User: A strand asparagine, hydrogen-bonded to both the first helix and the tail of a minibinder, marks this site on a GNAT acetyltransferase domain-containing protein from Mesonia.

Target: MILEIKKVSTKDILSIRQQVLRNGKPIKECLFDGDNLETTQHFGLYKDQKITAIATIMKDSCNTFSNSNQYRLRGMAVLPEFQHLGLGKKLLSHCEKEIVKKTPTLLWFNARTKAVPFYKKLHFKVYGEEFNIPNVGPHYLMYKIYE

Starting binder: MESFAERALRQYEEYRDAYLRYRHRFSERDQRRFERLIERFERYRNRLDRLSDAERREVLEILYAMGLVLARNANG

Predicted starting complex, target first:
């Protein structure tokens, strides 16, 4: 078994976004605002040369936080058959290594409520109350500050 | 049976109310995008029962885009 994390293009992450995050909707709907910004980095985790997990970080600000340098985590997804093998943690840790190169930085995202325990184990904090995103479900705003 | 106008307005209000309630949880970029979609929908709000075929397609595109902004705030 060979695990490799690579910086990848927008094109490389779309099929997993489609399957895992967009329930098979057209590829056009799998593009996120900011995917092609110069500050945007997409990462893929490959298992035996097959992409199995993806994540994106980009410079993006949330008005909730007053920090001057904010990055956003987006599109964190692991193919169903590869879930619960620690691949998400490994990929997010790689994203954090990139974030620490940009300190001081705040990294934020809206996490599905079911995923909050996963992010708490990685020392992310919850901000505020649970909220519902229509057709997606309950979420929390989460963040971590890198000094 | 619910008309096009009734369905479009119901979905618009659901998306708009969710956005307004949780606006502060969205990025500045997402806020600007969503609020421009609100402005575009509001141009049709009072005549949803009298749309041309082209205008009906634009209303559906606006509603799709609003749903996408909300859904893209999810993290897997």
């Amino acid at each position: 078994m060979i695990l490799e994390i690579k910086k990848v293009s927008t094109k490389d992450i779309l099929s997993i976004r489609q399957q895992v995050l967009r329930n098979g909707k057209p590829i056009k709907e799998c593009l996120f605002d900011g995917d092609n910004l110069e500050t945007t980095q997409h990462f893929g985790l490959y298992k035996d040369q097959k992409i199995t997990a993806i994540a994106t970080i980009m410079k993006d600000s949330c008005n909730t936080f007053s920090n001057s340098n904010q990055y956003r985590l987006r599109g964190m997804a692991v193919l169903p058959e590869f879930q619960h093998l620690g691949l998400g943690k490994k990929l997010l840790s790689h994203c954090e290594k990139e974030i620490v190169k940009k300190t001081p930085t705040l990294l934020w995202f809206n996490a599905r409520t079911k995923a909050v325990p996963f992010y708490k184990k990685l020392h992310f904090k919850v901000y505020g109350e649970e909220f519902n995103i229509p057709n997606v479900g309950p979420h929390y705003l989460m963040y971590k500050i890198y000094e | 049976m619910e008309s096009f106008a009734e369905r479009a307005l119901r979905q618009y209000e659901e998306y708009r109310d969710a956005y307004l309630r949780y606006r502060h949880r969205f990025s500045e970029r997402d806020q600007r995008r969503f609020e421009r979609l609100i402005e575009r929908f509001e141009r049709y709000r009072n005549r949803l029962d009298r749309l041309s075929d082209a205008e009906r397609r634009e209303v559906l595109e606006i509603l799709y885009a609003m749903g996408l902004v909300l859904a893209r705030n999810a993290n897997g």

How are variants judged?

Expert: Each is compared with the template, the best design so far. All structures and binding outcomes are computed, not measured.

User: What do leucine 68 to histidine and alanine 74 to tyrosine do?

Expert: Computed binding goes down sharply. Originally, Leu68 rests against target Glu29 and Ala74 against target His139. Tyrosine may be too bulky, but the variant has no reliable pose, and neither mutation is isolated.

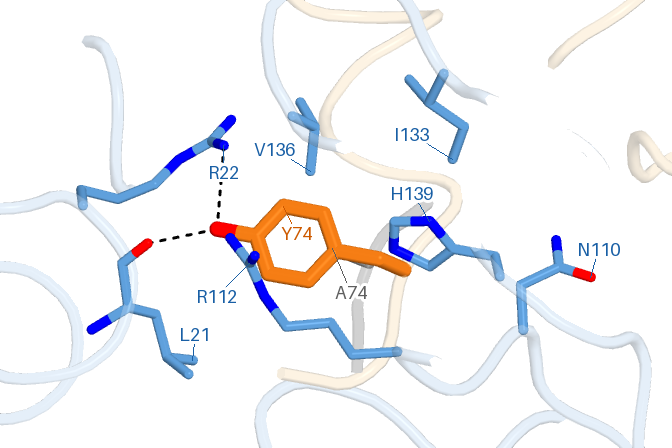
Alanine 74 to tyrosine near target Arg112 and His139, with the old side chain gray, the new orange and target residues blue. Each close-up shows one of several predicted models, with close polar atoms joined by dashes; some don't hold up in repeat predictions, and the text doesn't count them.

User: And leucine 70 to methionine with asparagine 73 to tyrosine?

Expert: Predicted affinity is lower. In the template, Leu70 touches target Pro134 and Asn73 hydrogen-bonds to target Arg72 and Asn110. The variant cannot be placed confidently, leaving the cause open.

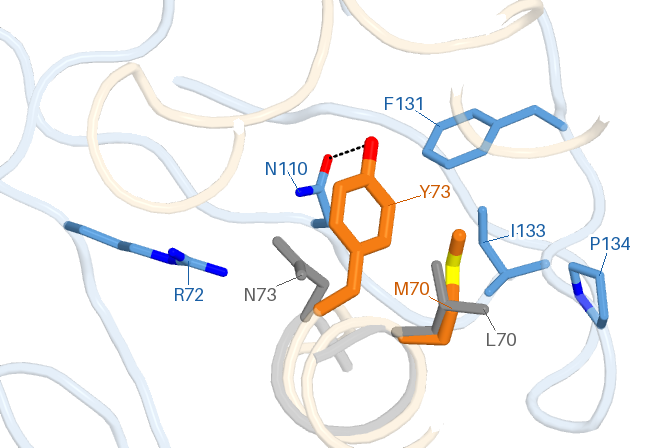
Leucine 70 to methionine and asparagine 73 to tyrosine, near target Arg72, Asn110 and Pro134.

User: Arginine 25 to lysine?

Expert: It is predicted to be tolerated. Also long and positive, lysine keeps this first-helix position's hydrogen bonds to target Asn110 and Glu129 and its packing against Phe131 and Leu141.

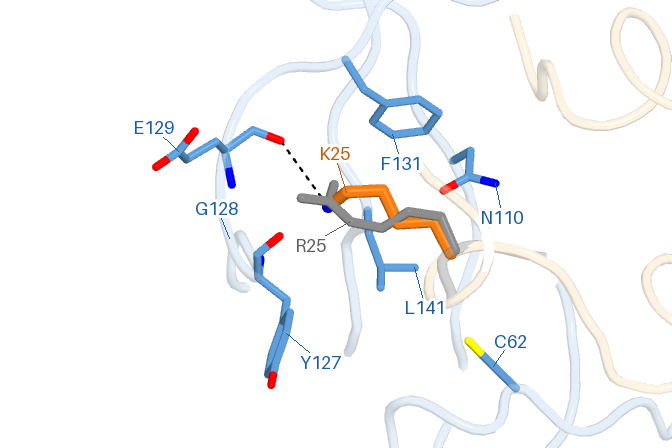
Arginine 25 to lysine, near target Phe131 and Leu141.

User: Arginine 29 to aspartate?

Expert: The modelled interaction gets weaker. The second helix's salt bridge to target Asp60 becomes a pairing of negative charges, probably repulsive. Binder Ser27 also loses its hydrogen bond to that aspartate.

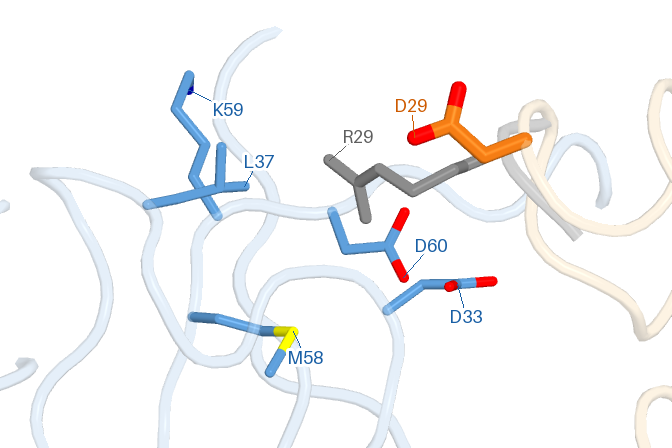
Arginine 29 to aspartate, near target Asp33 and Asp60.

User: What about alanine 74 to serine?

Expert: Computed binding goes up, and this becomes the template. Serine still sits against target His139 and adds a hydrogen bond, plausibly steadying the tail. Binder Asn75 gains backbone pairing with target Gly75 and Met76, though binder Asn73 loses a side-chain bond to target Asn110.

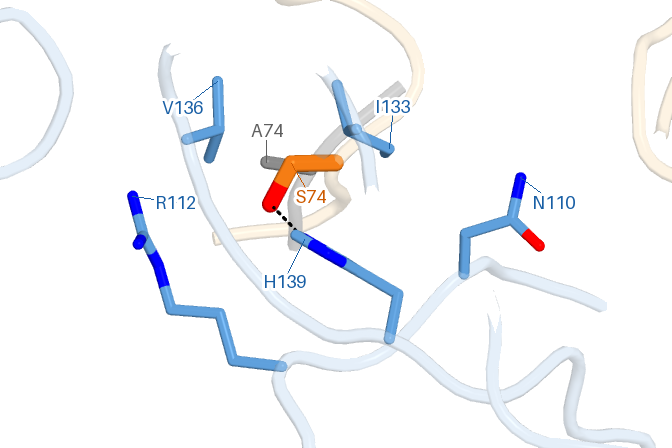
Alanine 74 to serine, near target His139.

User: Asparagine 75 to aspartate?

Expert: Predicted affinity is about the same. This tail residue trades its hydrogen bond with target Tyr119 for salt bridges to target Arg72 and Arg74, keeping its backbone pairing. The cost of burying a charge may offset the gain.

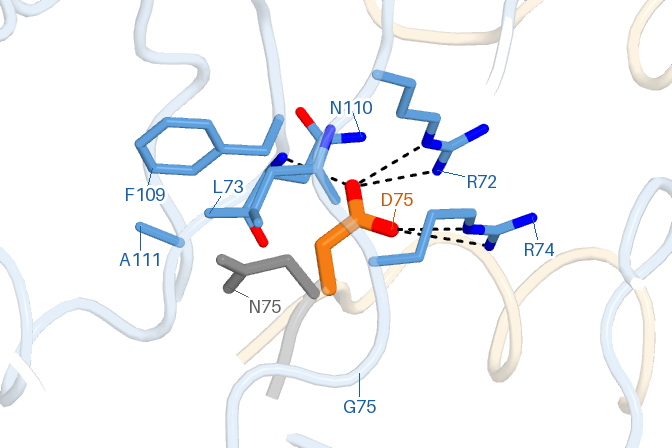
Asparagine 75 to aspartate, near target Arg72 and Arg74.

User: Arginine 25 to tyrosine with asparagine 73 to glutamine?

Expert: The modelled interaction gets stronger, so both join Ser74 in the template. Like arginine, Tyr25 lies against target Phe131 and Leu141, while Gln73 retains the bonds to target Arg72 and Asn110. These unchanged contacts explain neither the gain nor which mutation supplies it.

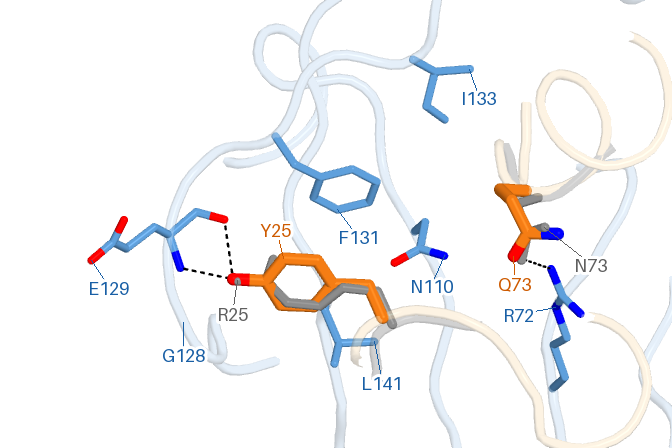
Arginine 25 to tyrosine and asparagine 73 to glutamine, near target Arg72, Asn110 and Phe131.

User: Tyrosine 25 to histidine with asparagine 75 to tryptophan?

Expert: The pair is predicted to be severely damaging. His25 loses the bond to target Glu129's backbone. Trp75 reaches target Leu21, giving up the Tyr119 bond and backbone pairing with Gly75, Met76 and Asn110. Its bulk may dislodge the tail, though histidine could contribute.

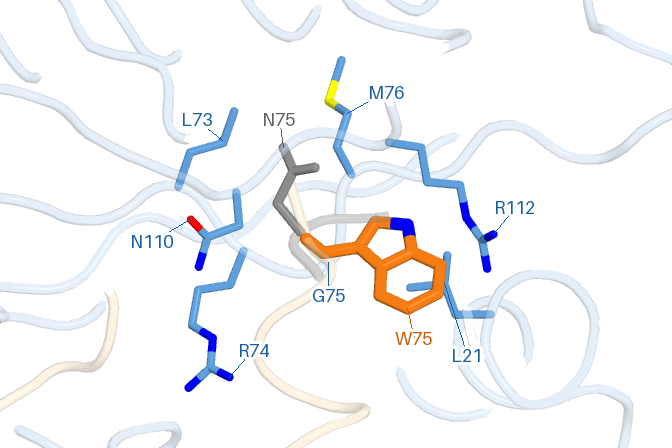
Asparagine 75 to tryptophan, near target Leu21, Arg74 and Gly75.

User: Tyrosine 64 to phenylalanine with asparagine 75 to aspartate?

Expert: Computed binding goes down. Lacking the hydroxyl, Phe64 touches target Glu29 without hydrogen-bonding. Asp75 again bridges to target Arg72 and Arg74, while binder Gln73 loses its side-chain bond to the former. Aspartate alone is neutral on the earlier template, suggesting that Phe64 or the combination is responsible.

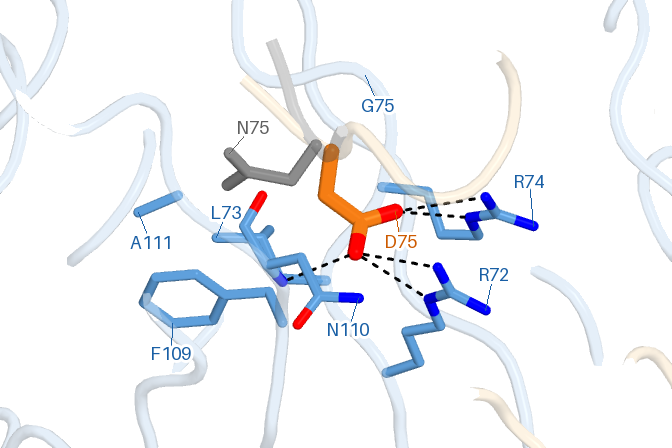
Asparagine 75 to aspartate, near target Arg72, Arg74 and Asn110.

User: How about glutamate 28 to glycine?

Expert: The modelled interaction holds steady. Contact with target Asn63 disappears, but the backbone bond to target Ser61 needs no side chain and survives.

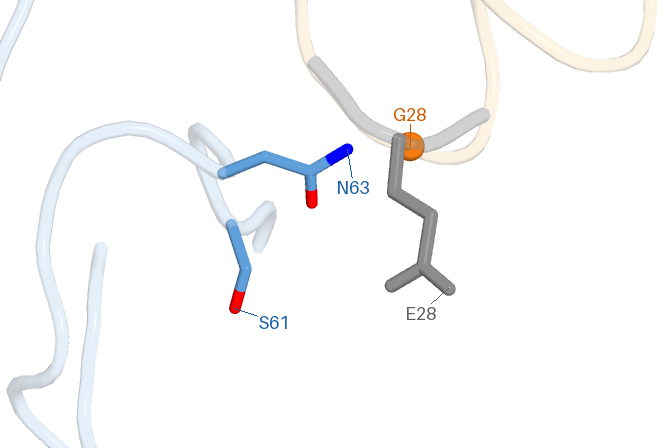
Glutamate 28 to glycine, near target Ser61 and Asn63.

User: Glutamate 14 to isoleucine with asparagine 75 to methionine?

Expert: Together they are predicted to be tolerated. Ile14 packs against target Pro134, which glutamate only grazes. Flexible Met75 preserves the backbone pairing and leans on target Tyr119 instead of hydrogen-bonding to it.

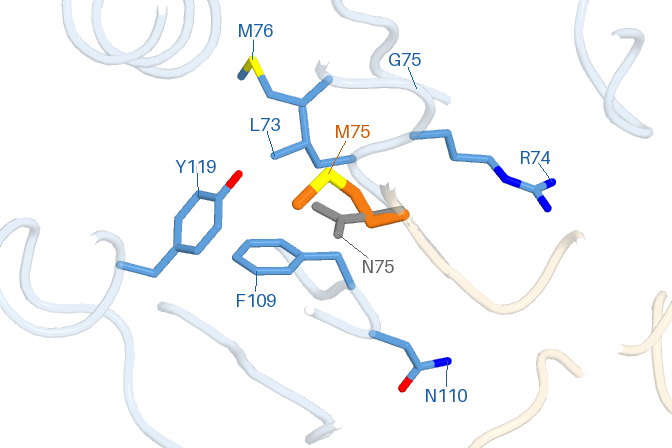
Asparagine 75 to methionine, near target Phe109 and Tyr119.

User: Tyrosine 25 to methionine with serine 27 to lysine?

Expert: Predicted affinity is lower. Of tyrosine's partners, Met25 keeps only target Phe131. Lys27 exchanges contact with target Trp108 for bonds to Asp60 and Ser61. Binder His24 and Glu28 lose backbone bonds to the target, so a local shift may outweigh the new salt bridge.

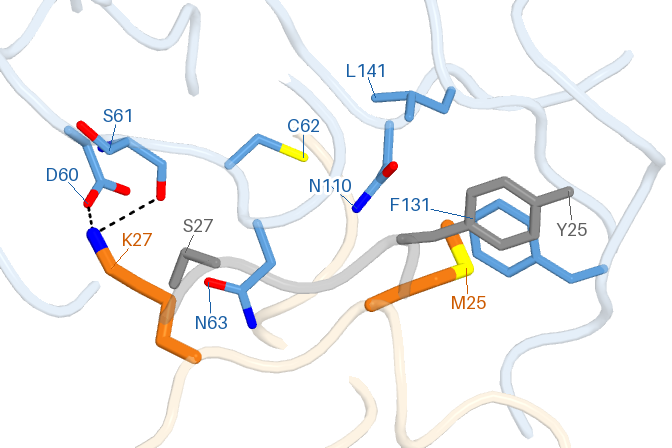
Tyrosine 25 to methionine and serine 27 to lysine, near target Asp60 and Phe131.

User: Phenylalanine 26 to tyrosine with alanine 71 to leucine?

Expert: Computed binding hardly moves. Either ring at 26 merely brushes the loop around target Cys62. Leu71 makes fuller contact with target Arg22 than alanine does, without evident benefit.

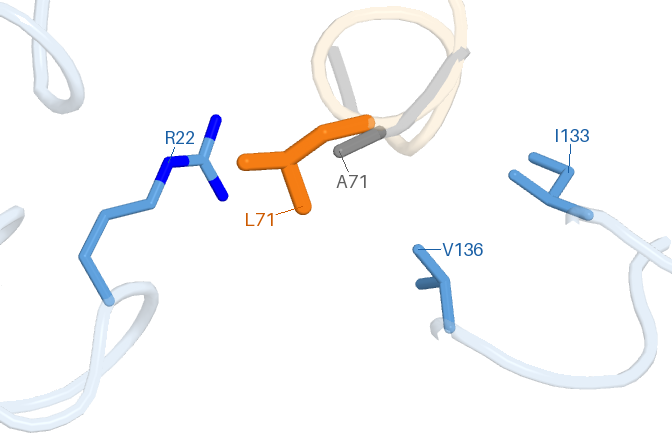
Alanine 71 to leucine, near target Arg22.

User: Tyrosine 25 to valine with arginine 33 to asparagine?

Expert: Predicted affinity stays level. Val25 loses the bond to target Glu129 but still covers Phe131 and Leu141, which may suffice. Asn33 replaces a salt bridge to target Asp33 with a hydrogen bond.

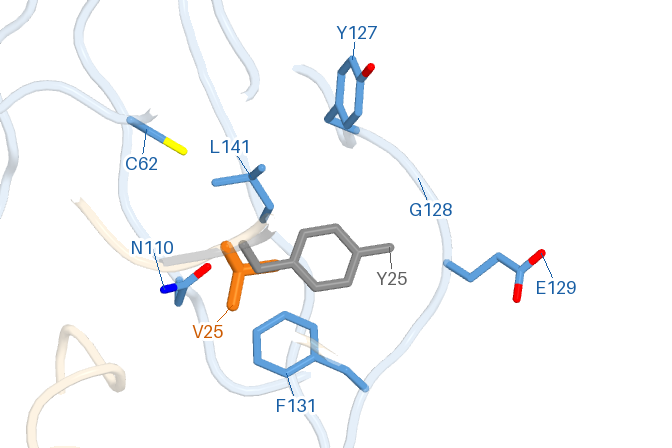
Tyrosine 25 to valine, near target Phe131 and Leu141.

User: Histidine 24 to asparagine?

Expert: This is predicted to be tolerated, probably because the bond to target Thr64 comes from the binder's backbone and persists.

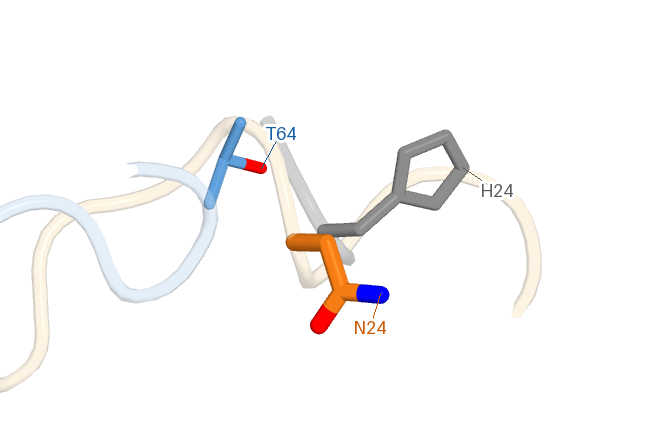
Histidine 24 to asparagine, near target Thr64.

User: And glutamate 35 to aspartate?

Expert: The modelled interaction is essentially unchanged. Neither acid at this second-helix position makes lasting contact with the target.

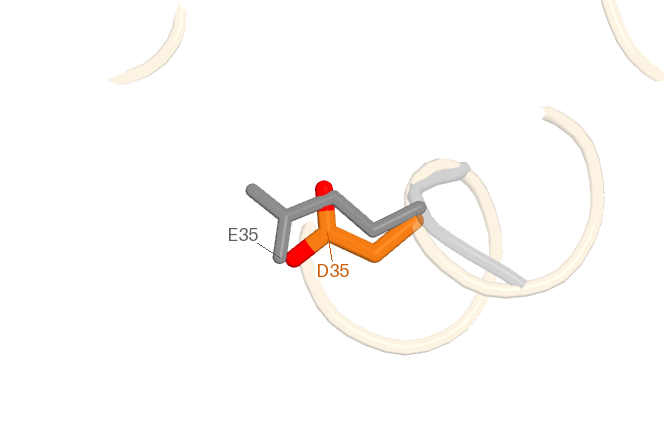
Glutamate 35 to aspartate, with no target residue close enough to draw.

User: Tyrosine 25 to isoleucine with tyrosine 64 to arginine?

Expert: Computed binding stays similar. Ile25 behaves like valine, holding target Phe131 and Leu141. Arg64 almost lets go of target Glu29, suggesting that tyrosine's hydrogen bond there is not essential.

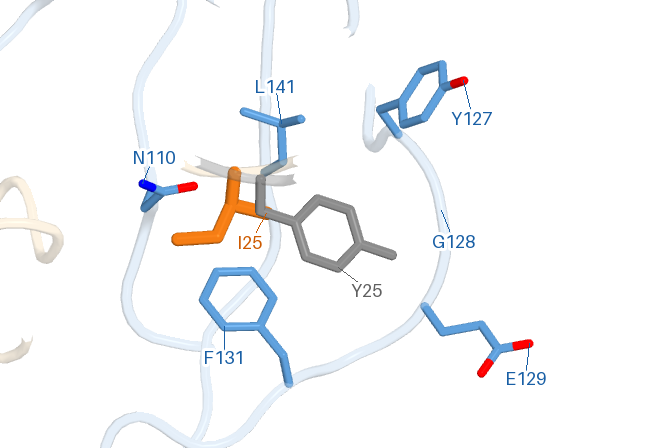
Tyrosine 25 to isoleucine, near target Phe131 and Leu141.

User: What about glutamine 73 to aspartate?

Expert: Predicted affinity is much lower. The hydrogen bond to target Arg72 becomes a salt bridge, but binder Asn75 loses its backbone pairing with target Gly75 and Met76. The shorter, charged side chain may pull the tail out of position.

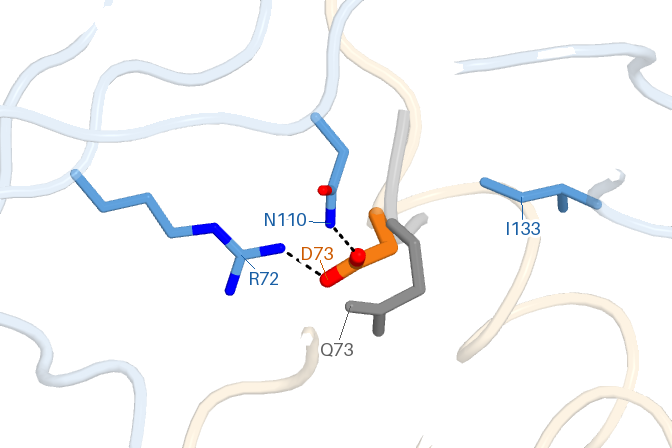
Glutamine 73 to aspartate, near target Arg72 and Asn110.

User: Tyrosine 15 to serine with arginine 72 to lysine?

Expert: The pair is predicted to be tolerated. Ser15 sheds only glancing contact with target Pro134 and Asn135. Lys72 reproduces arginine's bonds to the backbone of target Glu29 and Leu31 and its packing against Phe32.

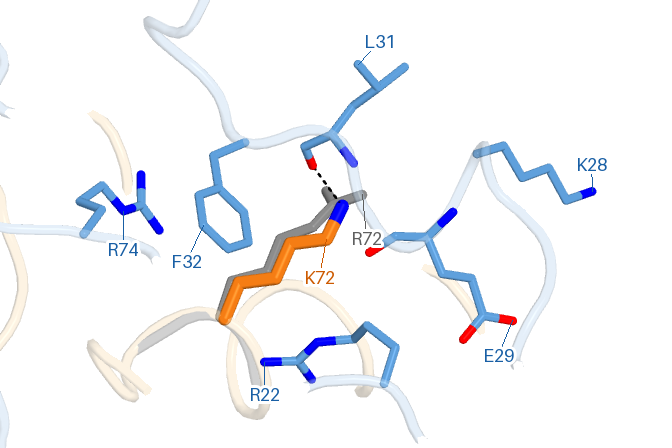
Arginine 72 to lysine, near target Glu29, Leu31 and Phe32.

User: Which design is best overall?

Expert: The template carrying Tyr25, Gln73 and Ser74. Its modelled interface is confident, and its predicted affinity is far higher than the starting binder's.

Final binder: MESFAERALRQYEEYRDAYLRYRHYFSERDQRRFERLIERFERYRNRLDRLSDAERREVLEILYAMGLVLARQSNG

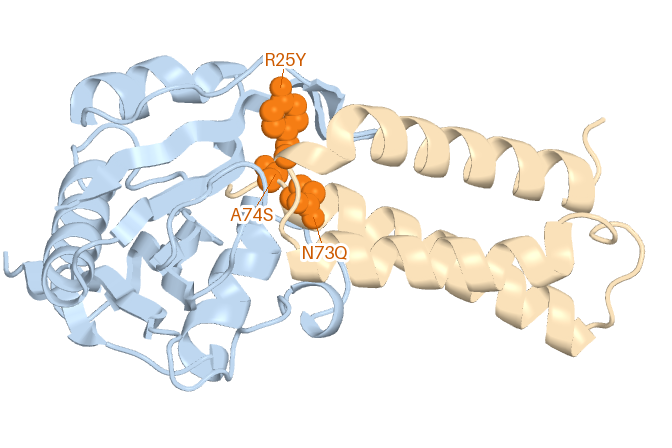
The final complex, with the target pale blue, the binder pale orange and the mutated side chains as orange spheres.

User: What does this target want from a binder?

Expert: The predictions favor a tail whose backbone pairs with target Gly75, Met76 and Asn110. That goes with a neutral amide at binder position 73, a small hydrogen-bonding serine at 74 facing target His139, and asparagine at 75, where methionine also fits and aspartate depends on context.

Position 25 appears to need a side chain covering target Phe131 and Leu141, as tyrosine, valine and isoleucine do. Arginine or lysine suits binder position 72, while 24 and 28 bond through their backbones and accept the replacements tried.

The predictions argue against aspartate at 29, beside target Asp60, and at 73, even with a salt bridge on offer. Large aromatics at 73 to 75 also look unfavorable, although each appears only alongside another mutation.